# Side-chain substitutions in a minibinder against a DUF507 domain-containing protein

Target sequence: MRVSRDKVNKVAHVVTDALAEMSEVEFLEDRNTLRLEVRKILEDLLNQEEKIDQAARHKIDNQKRTILEGSQEWDILYRKYYNEEVKKLGV

Starting binder sequence: DDDDDDDDERERRRERRIRRRIRRFLRRILRLLAVLLRGDFFRRRIDVIVDKIIKRLGLRLRRA

In silico complex, binder last:
């Protein structure tokens, strides 16, 4: 479930480049520093999502019987546990 | 003294207007890019990301 490092870098570049083109905006830091800060914000959020995914999968693996990934039952449990973990973080 | 107060309020209104445009712009870009970044999780958190970008980066608004 991990977003590639290249995709995160691309998003940070697009955001920073778009801000740099706004005539009303002046950067207090150099442009590369701004881009790295945007990247860090995105990476921190994506690392949280990876932990949520892993926690949900762990709860399914702890069931008394094997539940195959891709089955309807797996999808129902994954969605349930995933949303529970999101609530722990987002509120 | 009165001139200074009027100039400050006019500049604050300008800053608020520009920040609203920056927020709208960032929301649009991040919504389009959410597909690349785990769409649903990101989409629900776009406003948090926008707030962090604006606050963390200390964007200076060019005066005129």
């Amino acid at each position: 479930m991990r977003v590639s490092r290249d995709k995160v870098n691309k998003v940070a570049h697009v955001v920073t480049d778009a801000l740099a083109e706004m005539s009303e905006v002046e950067f207090l830091e150099d442009r590369n520093t701004l881009r790295l800060e945007v990247r860090k914000i995105l990476e921190d959020l994506l690392n949280q999502e990876e932990k949520i995914d892993q926690a949900a999968r762990h709860k399914i693996d702890n069931q008394k019987r094997t539940i195959l990934e891709g089955s309807q039952e797996w999808d129902i449990l994954y969605r349930k546990y995933y949303n529970e973990e999101v609530k722990k973080l987002g509120v | 003294d009165d001139d200074d107060d009027d100039d400050d309020e006019r500049e604050r209104r300008r800053e608020r207007r520009i920040r609203r445009r920056i927020r709208r712009f960032l929301r649009r870009i991040l919504r389009l890019l959410a597909v690349l970044l785990r769409g649903d999780f990101f989409r629900r958190r776009i406003d948090v990301i926008v707030d962090k970008i604006i606050k963390r980066l200390g964007l200076r608004l060019r005066r005129a």

Every structure and binding outcome described here comes from prediction, and none from measurement.

## F41I

F41I is a predicted loss for binding. In the parent, Phe41 sits in the binder's second helix and packs against target Leu45, Glu49 and Ile52. With isoleucine there, the complex can no longer be modelled with confidence. Both side chains are hydrophobic, so the difference probably lies in shape: a short, branched group cannot span the surface that a flat ring covers. The parent keeps Phe41.

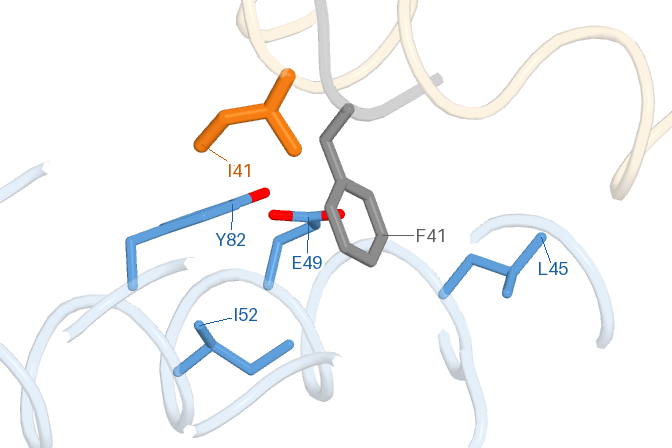
F41I beside target Leu45, Glu49, Ile52 and Tyr82, with the old side chain gray, the new one orange and target residues blue. Here and below, any dashes link polar atoms that lie close in one sampled model; only those that persist from model to model count as bonds in the text.

## L30V

The predicted effect of L30V on binding is negative. Leu30, in the binder's first helix, only grazes target Val11 and Val15, yet the variant has no reliable placement on the target. So light a contact hardly explains the loss. Valine is shorter and less favorable in helices, and may disturb the binder's own structure. Leu30 stays.

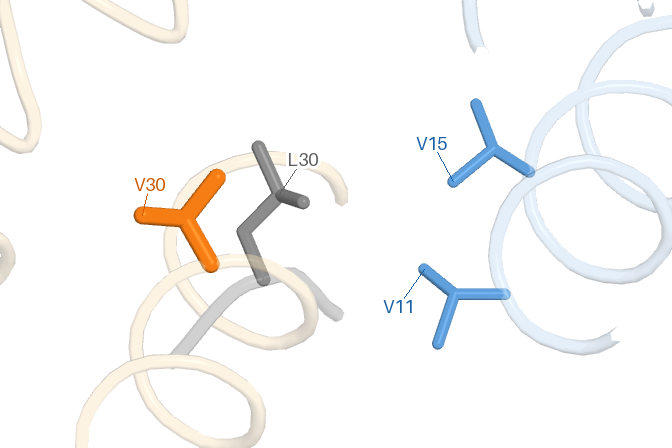
L30V with target Val11 and Val15.

## F42M

With F42M, the binder is predicted to hold the target about as tightly as the parent does. In the second helix, Phe42 rests against target Leu42, whereas methionine reaches target Leu46. Binder Leu59 also gains contact with target Val25. One hydrophobic contact seems to stand in for another, and the parent is unchanged.

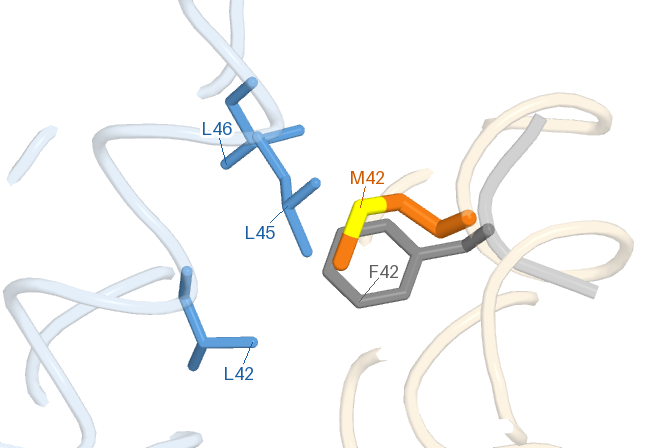
F42M with target Leu42, Leu45 and Leu46.

## R38P

R38P is worth a look, because it does not move predicted binding. Arg38, in the loop between the binder's helices, packs on target Met1 and Val3 and forms a salt bridge with Glu49. Proline gives up the charge and lies against target Val3, Leu46 and Glu49, while binder Leu37 picks up target Val3. The new packing may offset the lost salt bridge, or that bridge may be worth little. Proline is not adopted.

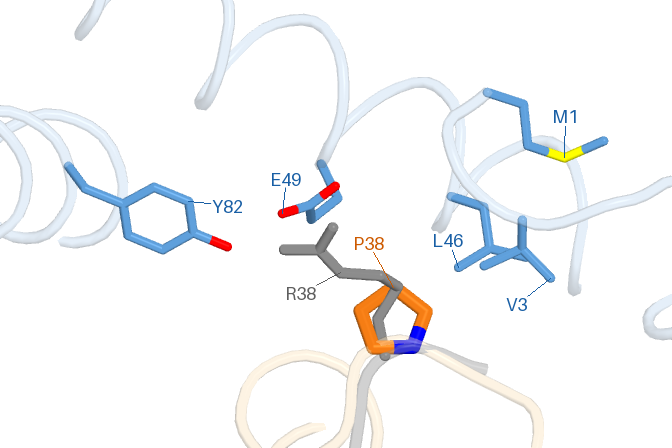
R38P with target Met1, Val3, Leu46, Glu49 and Tyr82.

## R60H

R60H leaves predicted binding essentially unchanged. Arg60, on the binder's strand, lies across target Glu26 and Leu28; histidine touches target Glu29 instead. This polar edge of the target apparently accepts either side chain. The parent retains arginine.

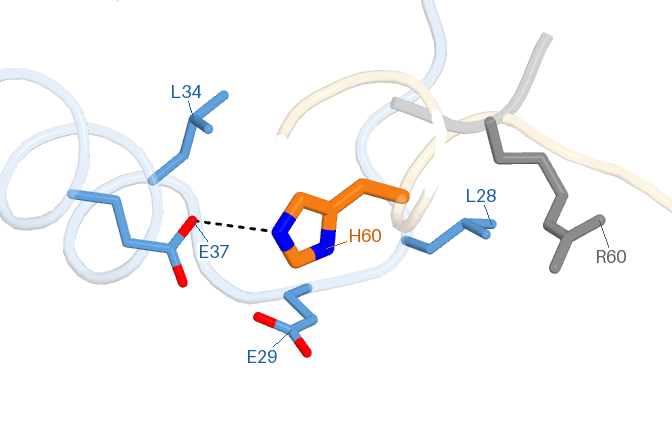
R60H with target Leu28, Glu29, Leu34 and Glu37, the old binder laid onto the new pose.

## R45M

R45M is a predicted gain for binding. Arg45, in the second helix, packs against target Leu45, while methionine settles on target Leu89. Binder Phe41 shifts from target Ile52 to Leu89, binder Arg44 gains a hydrogen bond to target Asn83, and binder Leu57 reaches target Val38.

Methionine keeps much of arginine's length and flexibility without the charge, which probably suits these leucines and helps the binder engage the target's C-terminal helix. This variant becomes the parent.

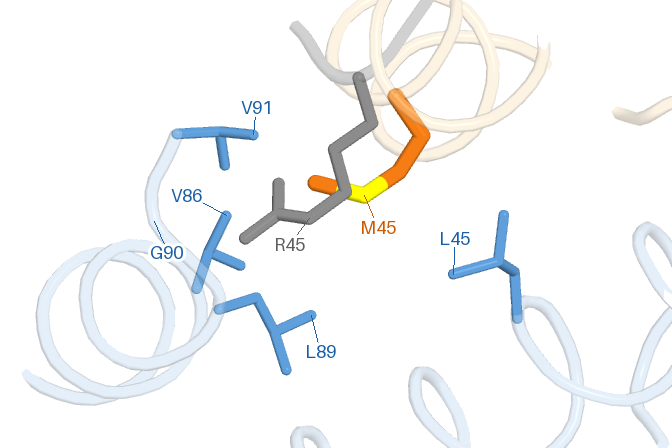
R45M with target Leu45, Val86, Leu89, Gly90 and Val91.

## R21M

The effect of R21M on computed binding is neutral. Arg21, in the first helix, forms a salt bridge with target Glu24. Methionine replaces it with packing against target Met22 and Glu24. Elsewhere, binder Arg56 gains packing on target Glu37, and binder Leu57 loses target Val38. The charge pair appears dispensable, but removing it brings no advantage, so Arg21 remains.

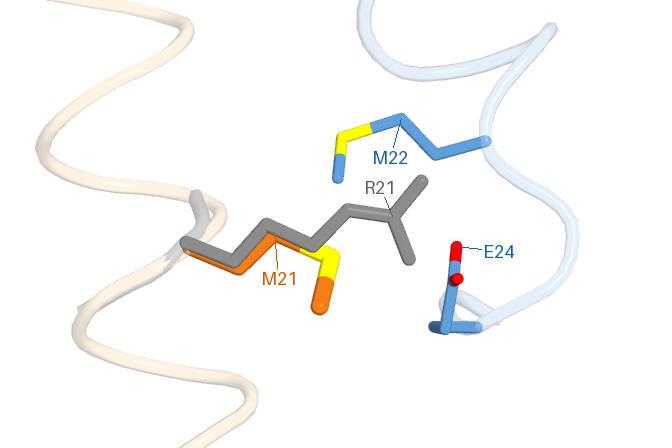
R21M with target Met22 and Glu24.

## R21K

Carrying R21K, the binder is expected to bind much like the parent. Lysine preserves the positive charge but only brushes target Glu24, without the salt bridge. Binder Phe41 regains target Ile52, binder Leu57 trades target Val38 for Leu19, binder Arg60 pairs with target Glu29, and binder Leu59 leaves target Phe27. Like the methionine result, this suggests that little depends on the charge pair at position 21. The parent stands.

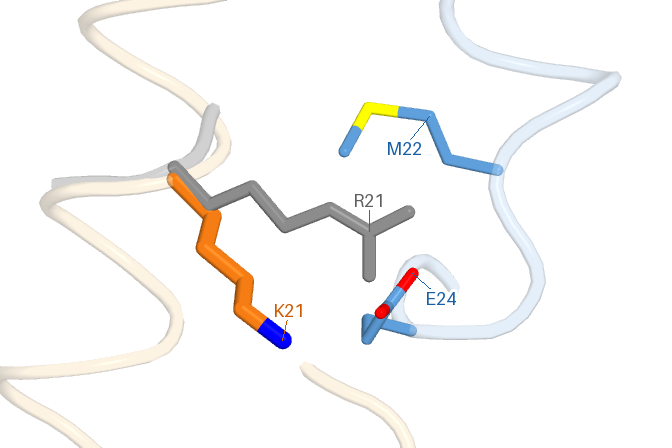
R21K with target Met22 and Glu24.

## I49V

I49V merits a look, since it leaves predicted binding about where it was. Ile49, in the second helix, packs on target Leu42 and Leu45. Valine, one carbon smaller, makes only glancing contact with these and with target Ile41. Its neighbors may compensate: binder Phe42 and Met45 now touch target Leu45, and binder Phe41 touches target Ile52, although binder Leu37 loses target Lys7. Isoleucine is retained.

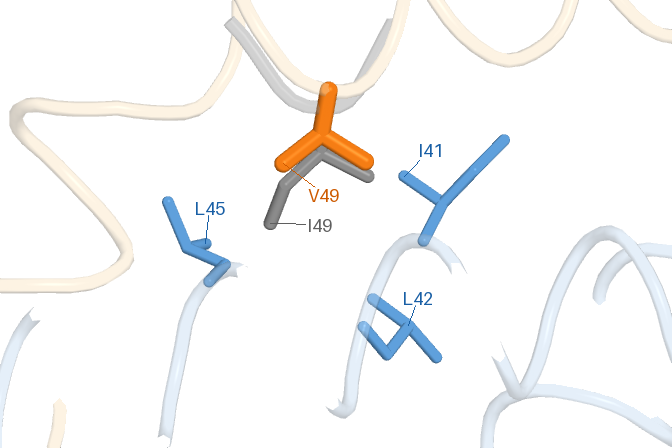
I49V with target Ile41, Leu42 and Leu45.

## L57E

L57E greatly weakens predicted binding. Leu57, in the loop after the binder's second helix, packs against target Leu34 and Val38, and the glutamate variant yields no trustworthy complex. A carboxylate here would probably have to shed water against hydrophobic side chains, and could also be repelled by target Glu37. The substitution is rejected.

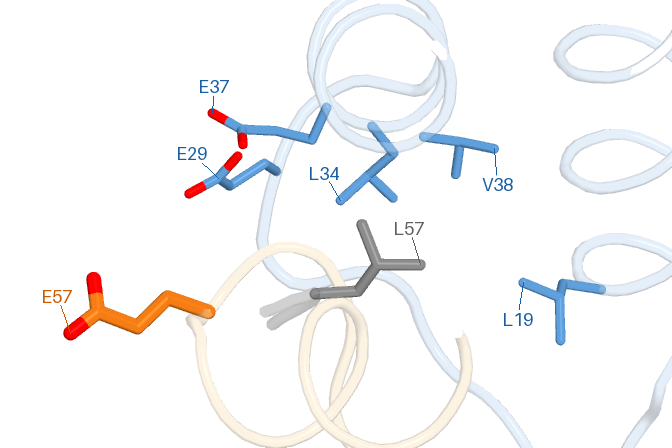
L57E with target Leu19, Glu29, Leu34, Glu37 and Val38, the variant laid onto the earlier design's pose.

## L61F

L61F is binding-neutral in the prediction. Leu61, on the binder's strand, scarcely reaches target Glu24, whereas phenylalanine packs on target Val25. Binder Arg62 gains a salt bridge with target Glu26, but binder Ile22 loses target Val25 and binder Leu57 loses target Val38. The ring seems to take over a surface that was already covered. The parent keeps leucine.

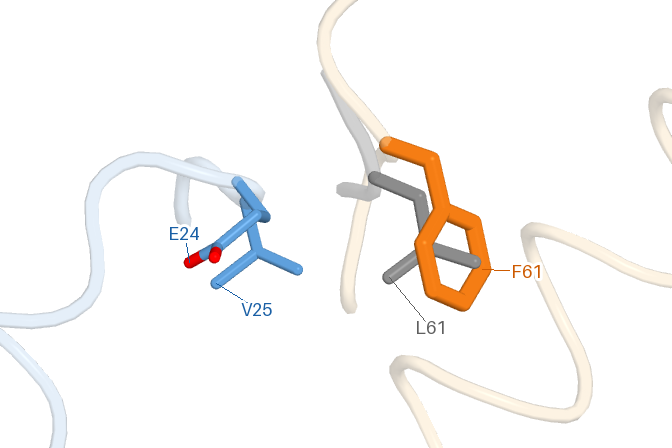
L61F with target Glu24 and Val25.

## F25V

The predicted effect of F25V on binding is positive. Phe25, in the first helix, contacts target Ala18 and Met22, while valine touches only Met22. Binder Arg38 gains packing on target Leu46, and binder Arg56 on target Glu37. The local contacts do not explain the improvement, though a smaller side chain may let the binder seat more comfortably. The variant, carrying R45M and F25V, is the new parent.

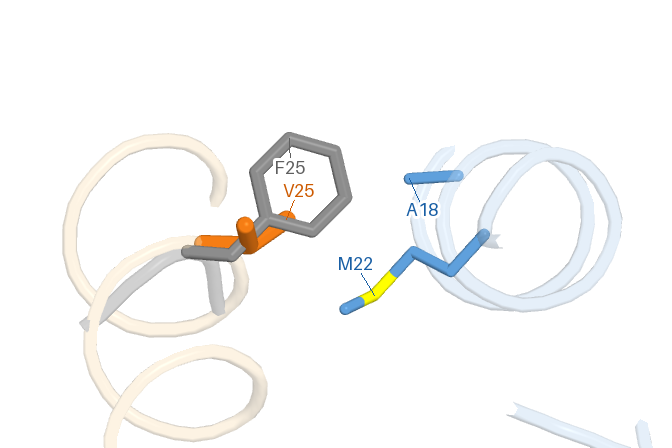
F25V with target Ala18 and Met22.

## L57I

With L57I, predicted binding matches that of the parent. Loop residue Leu57 now lies against target Leu19 and Leu34, and isoleucine keeps only Leu34. Binder Gly58 gains a backbone hydrogen bond with target Leu28 and binder Leu59 reaches target Val25, while binder Arg38 loses target Leu46. Set beside L57E, this suggests that position 57 needs hydrophobic character more than an exact shape. Leu57 stays.

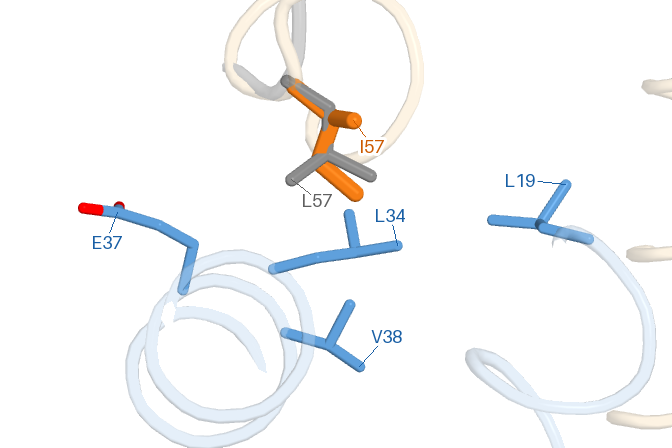
L57I with target Leu19, Leu34, Glu37 and Val38.

## R21K with Val25 in place

R21K is worth revisiting, because predicted binding does not move in this parent either. Here both arginine and lysine pack on target Met22 and form a salt bridge with target Glu24. Lysine adds packing on Glu24, and binder Arg56 loses its packing on target Glu37. Lysine is thus neutral with or without the bridge, and again is not carried forward.

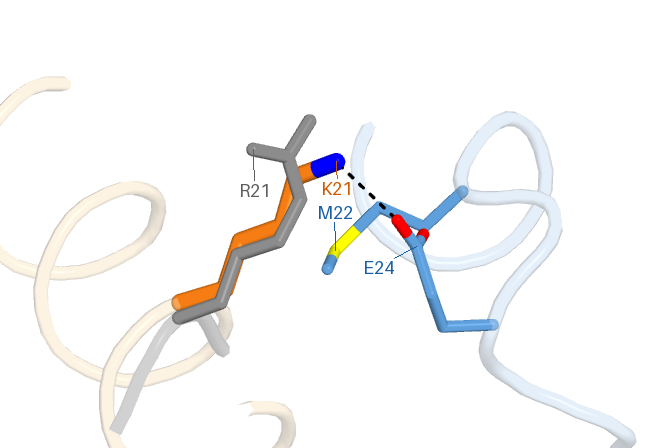
R21K with target Met22 and Glu24.

## G58P

G58P strengthens predicted binding. Gly58, in the loop leading into the binder's strand, has no consistent contact with the target. Proline packs on target Glu29 and Leu34 and forms a backbone hydrogen bond with target Leu28, necessarily through its carbonyl, since it has no amide hydrogen. Binder Leu57 gains target Glu37, and binder Leu59 gains target Val25 and Leu34. Binder Arg56 loses its packing on target Glu37, and binder Arg38 no longer sits near the like charge of target Arg2.

The same hydrogen bond appeared with L57I without benefit, so it is unlikely to be the whole explanation. Proline probably helps by adding nonpolar surface and restraining a flexible loop. This variant becomes the parent.

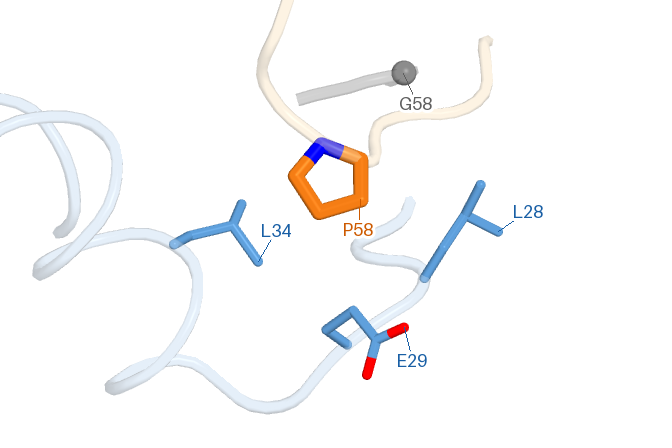
G58P with target Leu28, Glu29 and Leu34.

## R38A

R38A is predicted to be binding-neutral. In this parent, loop residue Arg38 makes no lasting contact with the target, and alanine only skims target Val3 and Leu46. Together with R38P, this suggests that the arginine contributes little. The parent is unchanged.

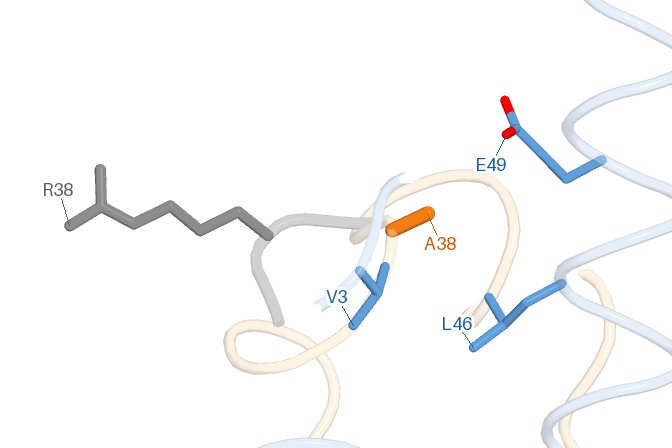
R38A with target Val3, Leu46 and Glu49, the old binder laid onto the new pose.

## L37Q

The effect of L37Q on predicted binding is negative. Leu37, at the end of the first helix, packs on target Lys7 and Val11. Glutamine keeps Lys7 but loses Val11, probably because its polar amide is a poor partner for valine. Leu37 is retained.

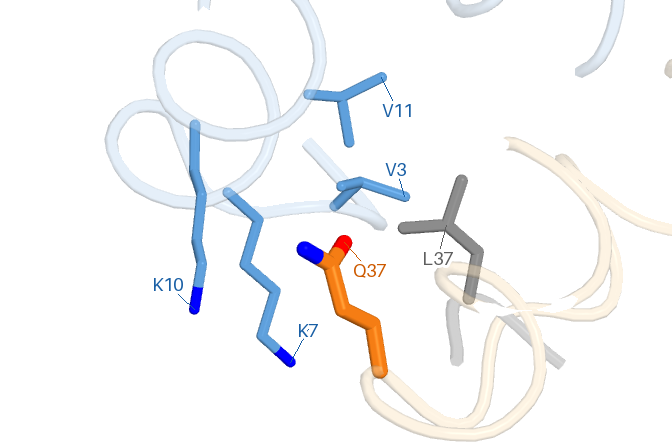
L37Q with target Val3, Lys7, Lys10 and Val11.

## The final design

The best design carries F25V, R45M and G58P. It is predicted to bind far better than the starting binder, with a confidently modelled interface.

Final binder sequence: DDDDDDDDERERRRERRIRRRIRRVLRRILRLLAVLLRGDFFRRMIDVIVDKIIKRLPLRLRRA

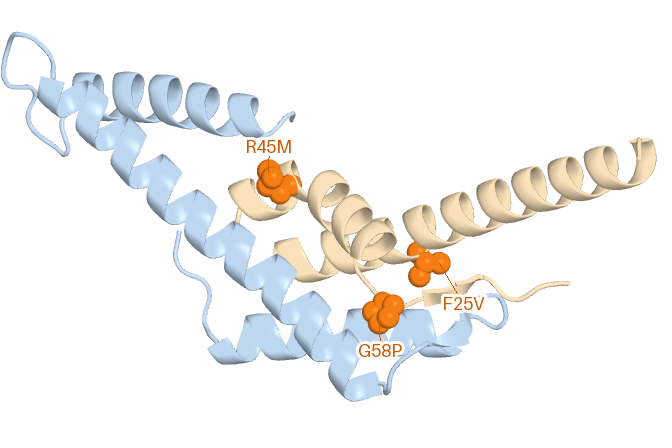
The final complex, with the target pale blue, the binder pale orange and the side chains that differ from the start shown as orange spheres.

## What this target wants from a binder

The predictions favor hydrophobic side chains facing the target's helices. On the binder's first helix, these include Leu33 and Leu37 over target Val11, with leucine also preferred at position 30 and valine over phenylalanine at 25. On the second helix, they favor the ring of Phe41 against target Leu45, Glu49 and Leu89, and uncharged Met45 against target Leu89 and Val91. Binder positions 42 and 49 tolerate the hydrophobic alternatives tried.

Around target Leu34, the predictions favor leucine or isoleucine at binder position 57, followed by proline at 58. The backbone of binder Pro58, Arg60 and Arg62 then forms hydrogen bonds with target Leu28, Glu26 and Glu24. Binder positions 21, 38, 60 and 61 accept the replacements tried without clear gain.

The substitutions to avoid, by these predictions, are a shorter, branched side chain at 30 or 41, a polar one at 37 and, above all, a negative charge at 57.